# Varying a minibinder against a Puia peroxiredoxin family protein

The target is a peroxiredoxin family protein from Puia sp., or possibly one domain of it.

Target sequence: MGYVTHLIYTPLIAFMALAAETFAQGTPPPAAIMPDFTFRTAPGKTLTPADIPRDKPALIVFVDVDCDHCRQAVQEMNDSAVLLSRVHLYIASLAAAPQLKAFAGKYGPRLKAEWLSDPDARNMVRFNPVRYPAMFLYSPDKRLLDYEDNVETIFRIERSIRAFRRL

Starting binder: DDEDDIRRFRDEMSGFDPAVVEFFAEELRIAAFLGRTSRGRPRVRRRFERSVSSLYQSLFLLGALGAASVVLSVYRRHS

Structure prediction before any mutation:
Amino acid sequence: MGYVTHLIYTPLIAFMALAAETFAQGTPPPAAIMPDFTFRTAPGKTLTPADIPRDKPALIVFVDVDCDHCRQAVQEMNDSAVLLSRVHLYIASLAAAPQLKAFAGKYGPRLKAEWLSDPDARNMVRFNPVRYPAMFLYSPDKRLLDYEDNVETIFRIERSIRAFRRL
Amino acid sequence: DDEDDIRRFRDEMSGFDPAVVEFFAEELRIAAFLGRTSRGRPRVRRRFERSVSSLYQSLFLLGALGAASVVLSVYRRHS
């Protein structure tokens, strides 16, 4: 389960060092401030954080096009179009643009989303999604309001969207 | 962990142009990310392996053998 090769070698000090390392290596918070990214959206066109309108929150969803839970999550979002009109919706994937387009047309045809292909992972690495689907809800000020990476808890994102009040 | 690998990589590349170092450091960061998320995802796994192979080959041709060794340690960690 983890490597302990950097332990201090007295019994008591080694215990304290191991405990401290475990605490320090605990799960870091997900991208609490929206990362600097540049998605290519079309020839000569990009999306950066500055391009996201600040009139409402941004929801950034990471999907794997080969993942059944991602298909289900997109289908559920496709059926929640009224609620999702309250966010700027972005759906990103490591899939190449043609594969992502096919996925979007099959499972999310009603979604008003910007679909973001990131096949070289240059942008997705900055969010570090490990489980899919992963959902990051950002305030208009680019601060993380909520994060969910489990299909069983995805409805919590919906509650966070409904709870958001413009300040 | 990734920060340790990137720091070691930069140290091994200290004699090179800083722009070259940062280009390859970013490629290593991407490779590590792909490795972490490749479990059960064959397309991601192939992408990870291509990224490591390309990075290793480039560093080997540059004579940056210490940096190439860091790339191999990242590969082994995510294999």

All structures and binding effects here come from a prediction model, and none was measured at the bench.

## Trial 1

The swap is glutamate 26 to phenylalanine, in the binder's second helix, where Glu26 forms a salt bridge with target Arg126. The model says this greatly weakens the interface, so the starting design remains the running best. The variant cannot be placed reliably. In this setting, the ring may not make up for the lost charge pair.

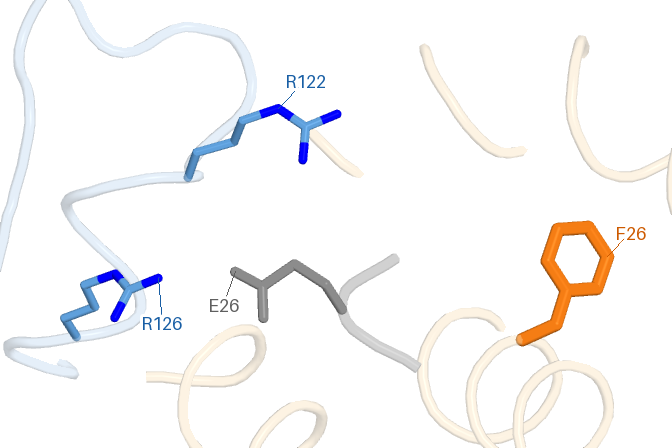
Glutamate 26 to phenylalanine, overlaid on the earlier pose near target Arg122 and Arg126, with the old side chain gray, the new one orange and target residues blue. Each close-up shows one of several predicted models, with close polar atoms joined by dashes; a bond that most other predictions lack is treated as absent in the text.

## Trial 2

Further along that helix, Arg36 hydrogen-bonds to target Asn128. Changing arginine 36 to leucine probably makes binding far looser than in the running best, and the swap is dropped. No dependable pose emerges. Leucine's side chain cannot hydrogen-bond, which plausibly leaves this polar spot without a partner.

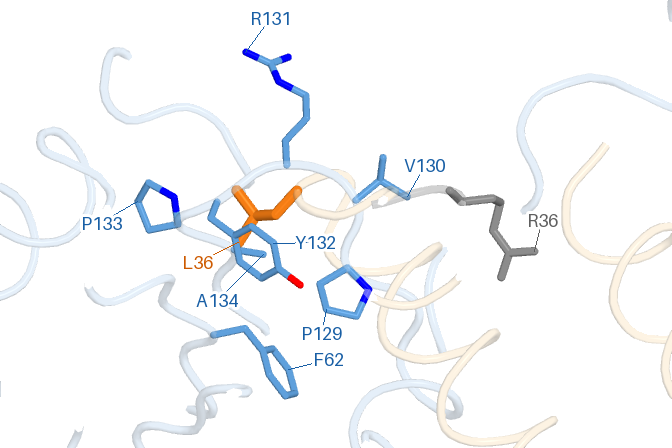
Arginine 36 to leucine, overlaid on the earlier pose near target Pro129, Val130 and Tyr132.

## Trial 3

Val21, also in the second helix, has no consistent contact with the target. After swapping valine 21 to threonine, the binder is predicted to hold on about as tightly as the running best, which stays in place. Thr21 also makes no lasting contact, though binder Ile30 now meets target Val125. A similarly sized residue off the interface seems to matter little.

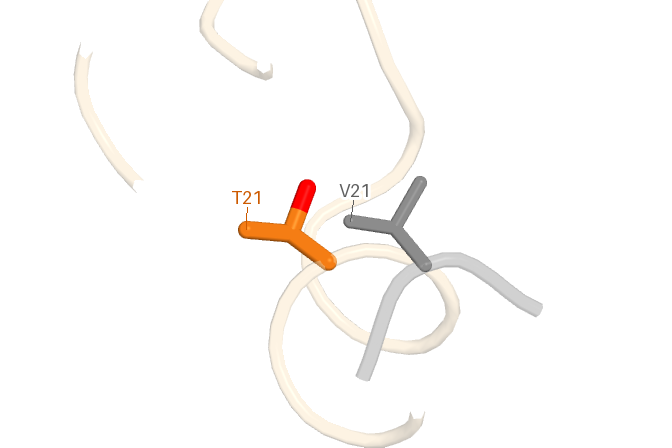
Valine 21 to threonine, with no target residue close enough to draw.

## Trial 4

This trial pairs phenylalanine 33 to methionine with arginine 36 to glutamine. Phe33 lies against target Ala121, Met124, Val125, Asn128 and Pro129, while Arg36 bonds to Asn128. Per the model, the pair probably lowers affinity sharply, and neither swap is kept. The binder's position becomes uncertain. Methionine lacks the ring's flat face and glutamine lacks arginine's reach, so either could be responsible.

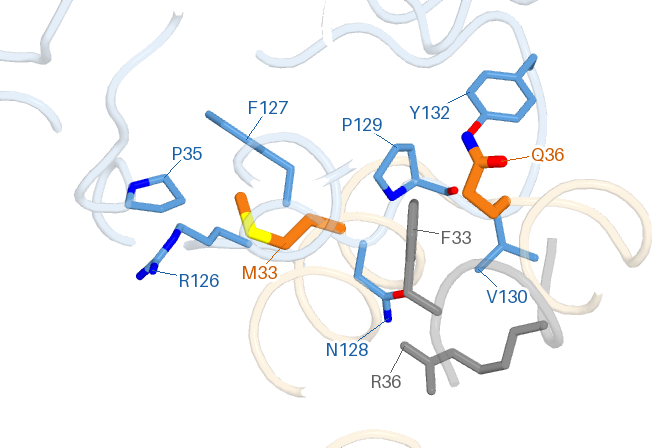
Phenylalanine 33 to methionine and arginine 36 to glutamine, overlaid on the earlier pose near target Asn128, Pro129 and Val130.

## Trial 5

Here glutamate 26 to leucine comes with arginine 43 to phenylalanine, in the third helix. Glu26 forms a salt bridge with target Arg126, and Arg43 with target Asp66. This variant is predicted to bind much more loosely and is set aside. It has no trustworthy pose. Losing both charge pairs could explain that, but their shares cannot be separated.

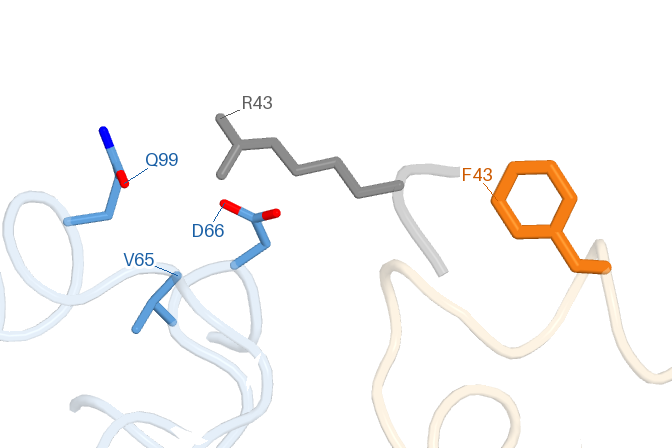
Arginine 43 to phenylalanine, overlaid on the earlier pose near target Val65, Asp66 and Gln99.

## Trial 6

Next is phenylalanine 33 to leucine alone, replacing the ring that spans the target patch from Ala121 to Pro129. The model says the interface weakens, so Phe33 stays.

Leu33 reaches only Met124 and Val125, and the binder shifts. Its Ile30 picks up Val125 and its Arg36 bonds to the Pro129 backbone, but Arg41 leaves target Tyr132 and Arg43 loses Asp66. Leucine appears too small to cover this patch, however hydrophobic it is.

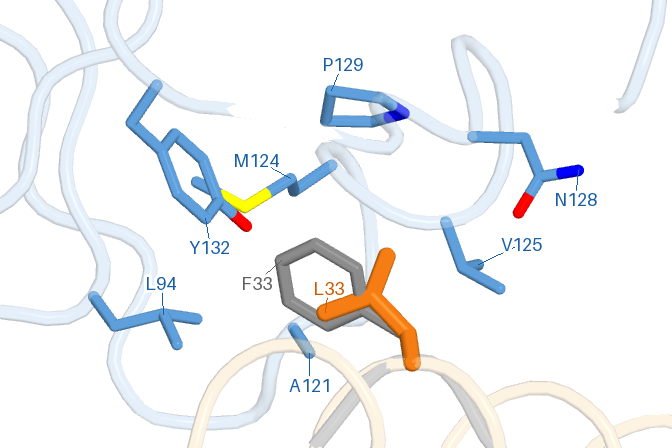
Phenylalanine 33 to leucine near target Met124, Val125 and Pro129, with the old binder overlaid on the new pose.

## Trial 7

In the loop after the second helix, binder Arg41 rests against target Asp64 and Tyr132 and forms a salt bridge with Asp64. Swapping arginine 41 to tryptophan probably gives a far looser complex than the running best, and is not kept. The model cannot settle on a placement. A bulky, neutral ring is likely a poor substitute for a positive charge beside that aspartate.

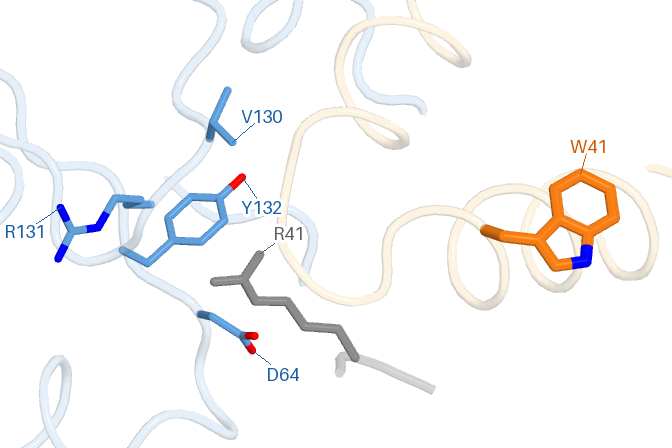
Arginine 41 to tryptophan, overlaid on the earlier pose near target Asp64, Arg131 and Tyr132.

## Trial 8

The swap is glutamate 26 to methionine, again at the binder residue paired with target Arg126. Afterward, the predicted hold is much looser than that of the running best, which is still the starting design. No reliable pose is found. Methionine is flexible but uncharged, so this version of the binder may depend on the salt bridge.

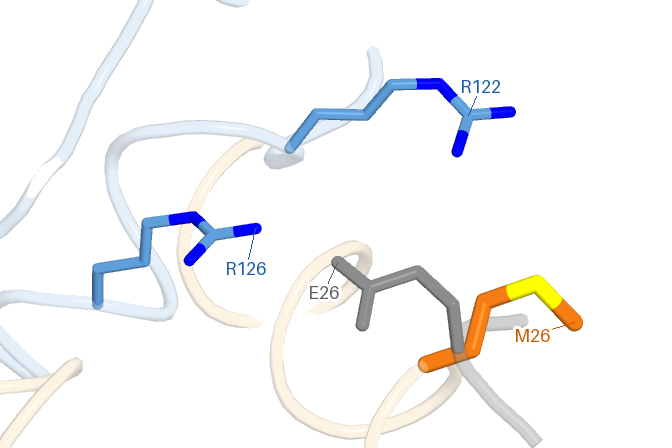
Glutamate 26 to methionine, overlaid on the earlier pose near target Arg122 and Arg126.

## Trial 9

This trial combines threonine 37 to histidine, in the second helix, with leucine 61 to serine, in the third. Thr37 hydrogen-bonds to the backbone of target Val130, while Leu61 has no regular target contact. Per the model, the pair probably boosts affinity, and both swaps enter the new running best.

His37 nestles against target Leu94, Val130 and Tyr132, and hydrogen-bonds to Tyr132 and the Pro129 backbone. Ser61 stays clear of the interface. Elsewhere, binder Arg43 loses its bridge to Asp66, and Arg47 its bond to the backbone of target Pro119. A ring that both fills space and hydrogen-bonds is an appealing explanation, but neither swap is tested alone.

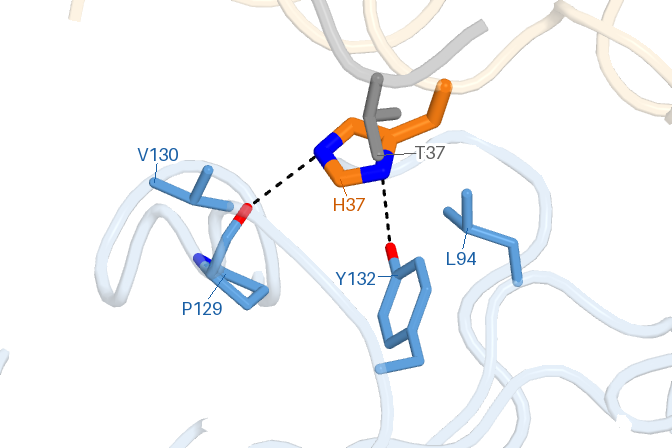
Threonine 37 to histidine, with target Leu94, Pro129, Val130 and Tyr132.

## Trial 10

Glutamate 26 to phenylalanine returns, now alongside His37 and Ser61, with Glu26 still paired to target Arg126. This variant is predicted to bind more tightly and becomes the running best.

Phe26 lies against target Val125 and Arg126, and an aromatic face can suit both a valine and an arginine's long side chain. Yet the same swap fared very poorly in trial 1. Perhaps the trial 9 swaps steady the binder enough to make the salt bridge dispensable.

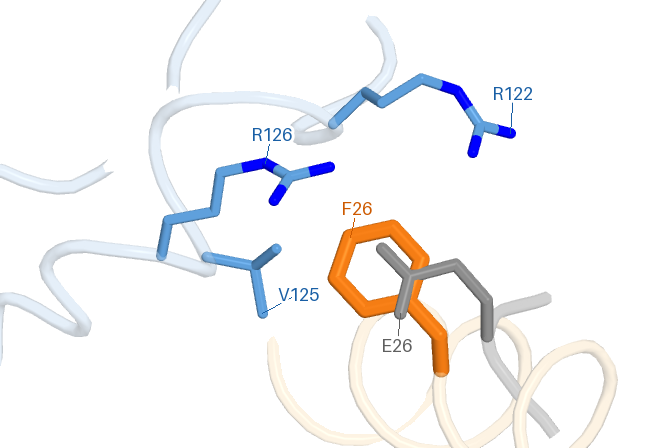
Glutamate 26 to phenylalanine, with target Arg122, Val125 and Arg126.

## Trial 11

The swap is phenylalanine 33 to tryptophan. In the running best, Phe33 touches target Leu94 as well as its original patch. The model says the interface weakens greatly, so phenylalanine is retained. The variant has no convincing placement. With leucine apparently too small and tryptophan perhaps too large, this site seems to select for shape.

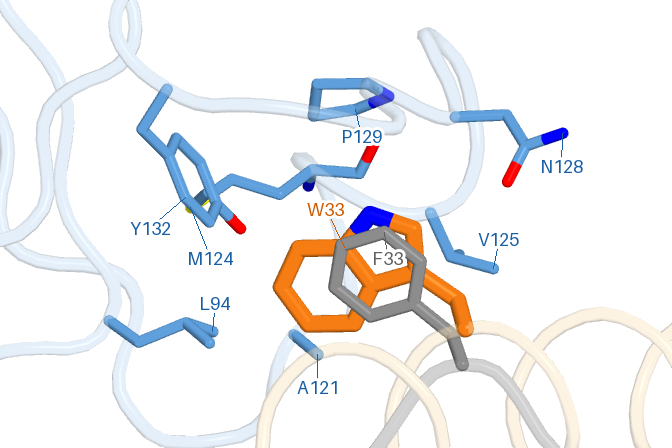
Phenylalanine 33 to tryptophan, overlaid on the earlier pose near target Leu94, Met124, Val125 and Pro129.

## Trial 12

Phenylalanine 26 to tyrosine comes with isoleucine 30 to glutamine. Phe26 contacts target Val125 and Arg126, and Ile30, a helical turn away, contacts Arg122 and Val125. The result is probably far looser than the running best, and both swaps are discarded.

The binder adopts a different pose, with Tyr26 only grazing Arg126 and Gln30 keeping just Val125. Added polarity may spoil the nonpolar cover over Val125, though neither swap can be singled out.

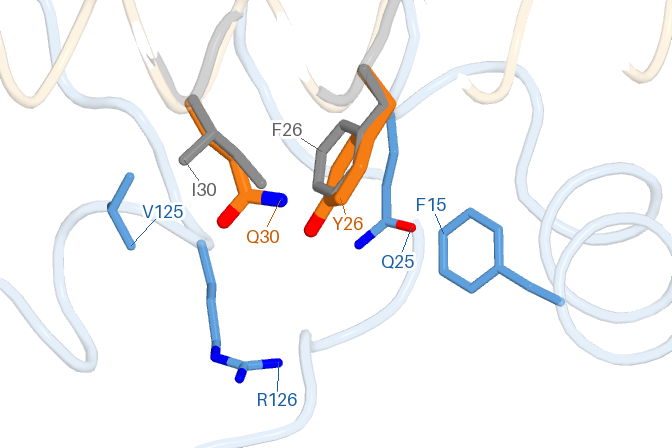
Phenylalanine 26 to tyrosine and isoleucine 30 to glutamine near target Val125 and Arg126, with the old binder overlaid on the new pose.

## Trial 13

The swaps are arginine 41 to tyrosine and arginine 47 to glutamine. Arg41 pairs with target Asp64. Arg47, in the third helix, now leans on target Pro119, bonds to its backbone and forms a salt bridge with Asp120. After these swaps, the modelled hold is much looser, and the running best stands. The pose is unresolved. Removing positive charges opposite aspartates is the likely cost, consistent with trial 7, but Arg47's own part is not isolated.

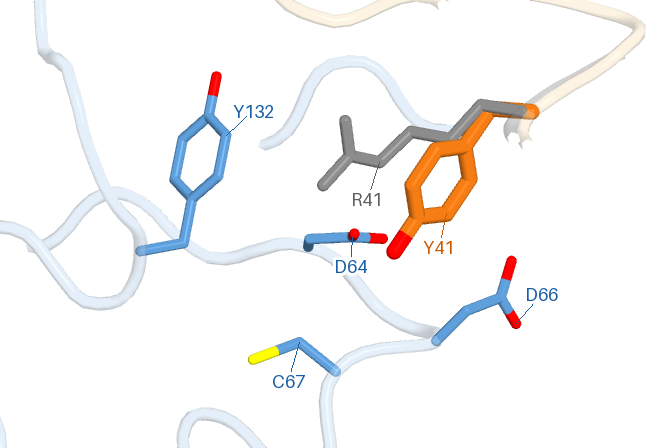
Arginine 41 to tyrosine, overlaid on the earlier pose near target Asp64, Asp66 and Tyr132.

## Trial 14

Binder Glu27, in the second helix, forms a salt bridge with target Arg122. Per the model, glutamate 27 to glutamine probably lowers affinity, so Glu27 stays. Gln27 makes no persistent contact, although binder Arg41 regains Tyr132. Because the two side chains are nearly the same size, the charge is probably what matters.

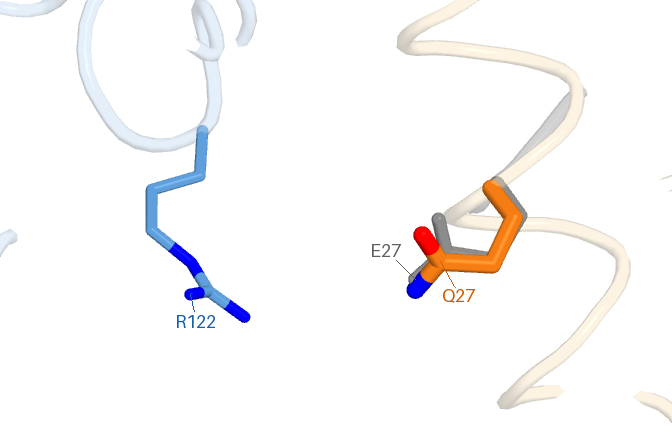
Glutamate 27 to glutamine, with target Arg122.

## Trial 15

The swap is leucine 34 to tryptophan, where the binder's second helix meets target Ala121. This variant is predicted to bind far more loosely and is not carried forward. The model finds no secure pose, perhaps because the large ring has too little room against the target.

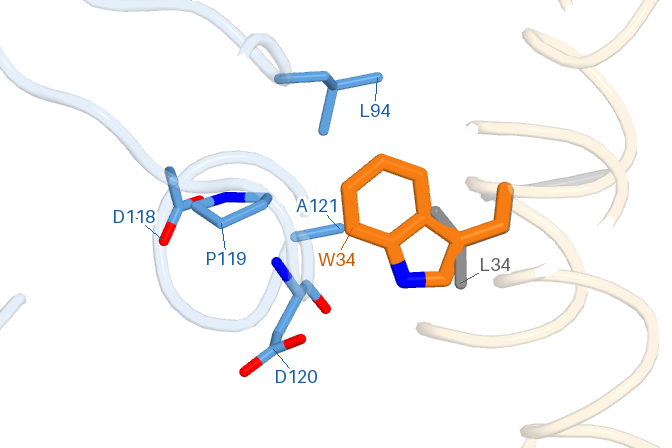
Leucine 34 to tryptophan, overlaid on the earlier pose near target Leu94, Asp120 and Ala121.

## The final design and what this target wants

The overall best comes from trial 10 and carries Phe26, His37 and Ser61. It is predicted to bind far better than the start, with a confidently modelled interface.

Final binder: DDEDDIRRFRDEMSGFDPAVVEFFAFELRIAAFLGRHSRGRPRVRRRFERSVSSLYQSLFSLGALGAASVVLSVYRRHS

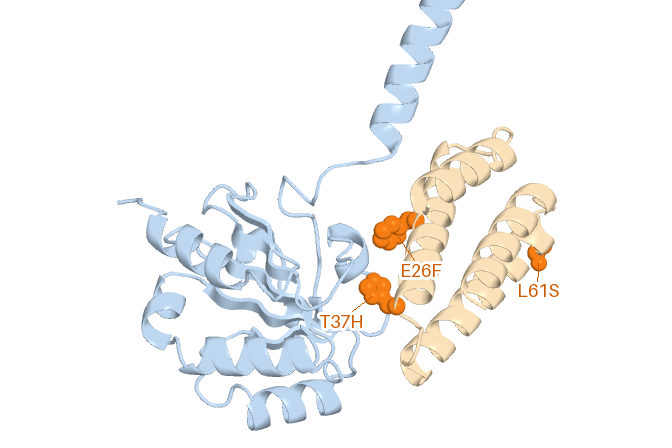
The whole final complex, with the target pale blue, the binder pale orange and side chains that differ from the start as orange spheres.

The predictions favor a nonpolar face on the binder's second helix, covering the target surface around Ala121, Met124 and Val125. Phe33 is central, with Ile30 and Leu34 alongside. Phenylalanine is favored at 26 only once His37 and Ser61 are present. His37 offers a hydrogen-bonding ring to target Pro129 and Tyr132, though its benefit is inseparable from Ser61's. Binder Val44 touches target Leu94 but is untested.

Around that face, the predictions favor matched polar partners: binder Glu27 for target Arg122, Arg36 for Asn128, Arg41 for Asp64 and, less certainly, Arg47 for Pro119 and Asp120. They argue against neutralizing those residues, resizing Phe33, putting tryptophan at 34, or making 26 and 30 more polar together.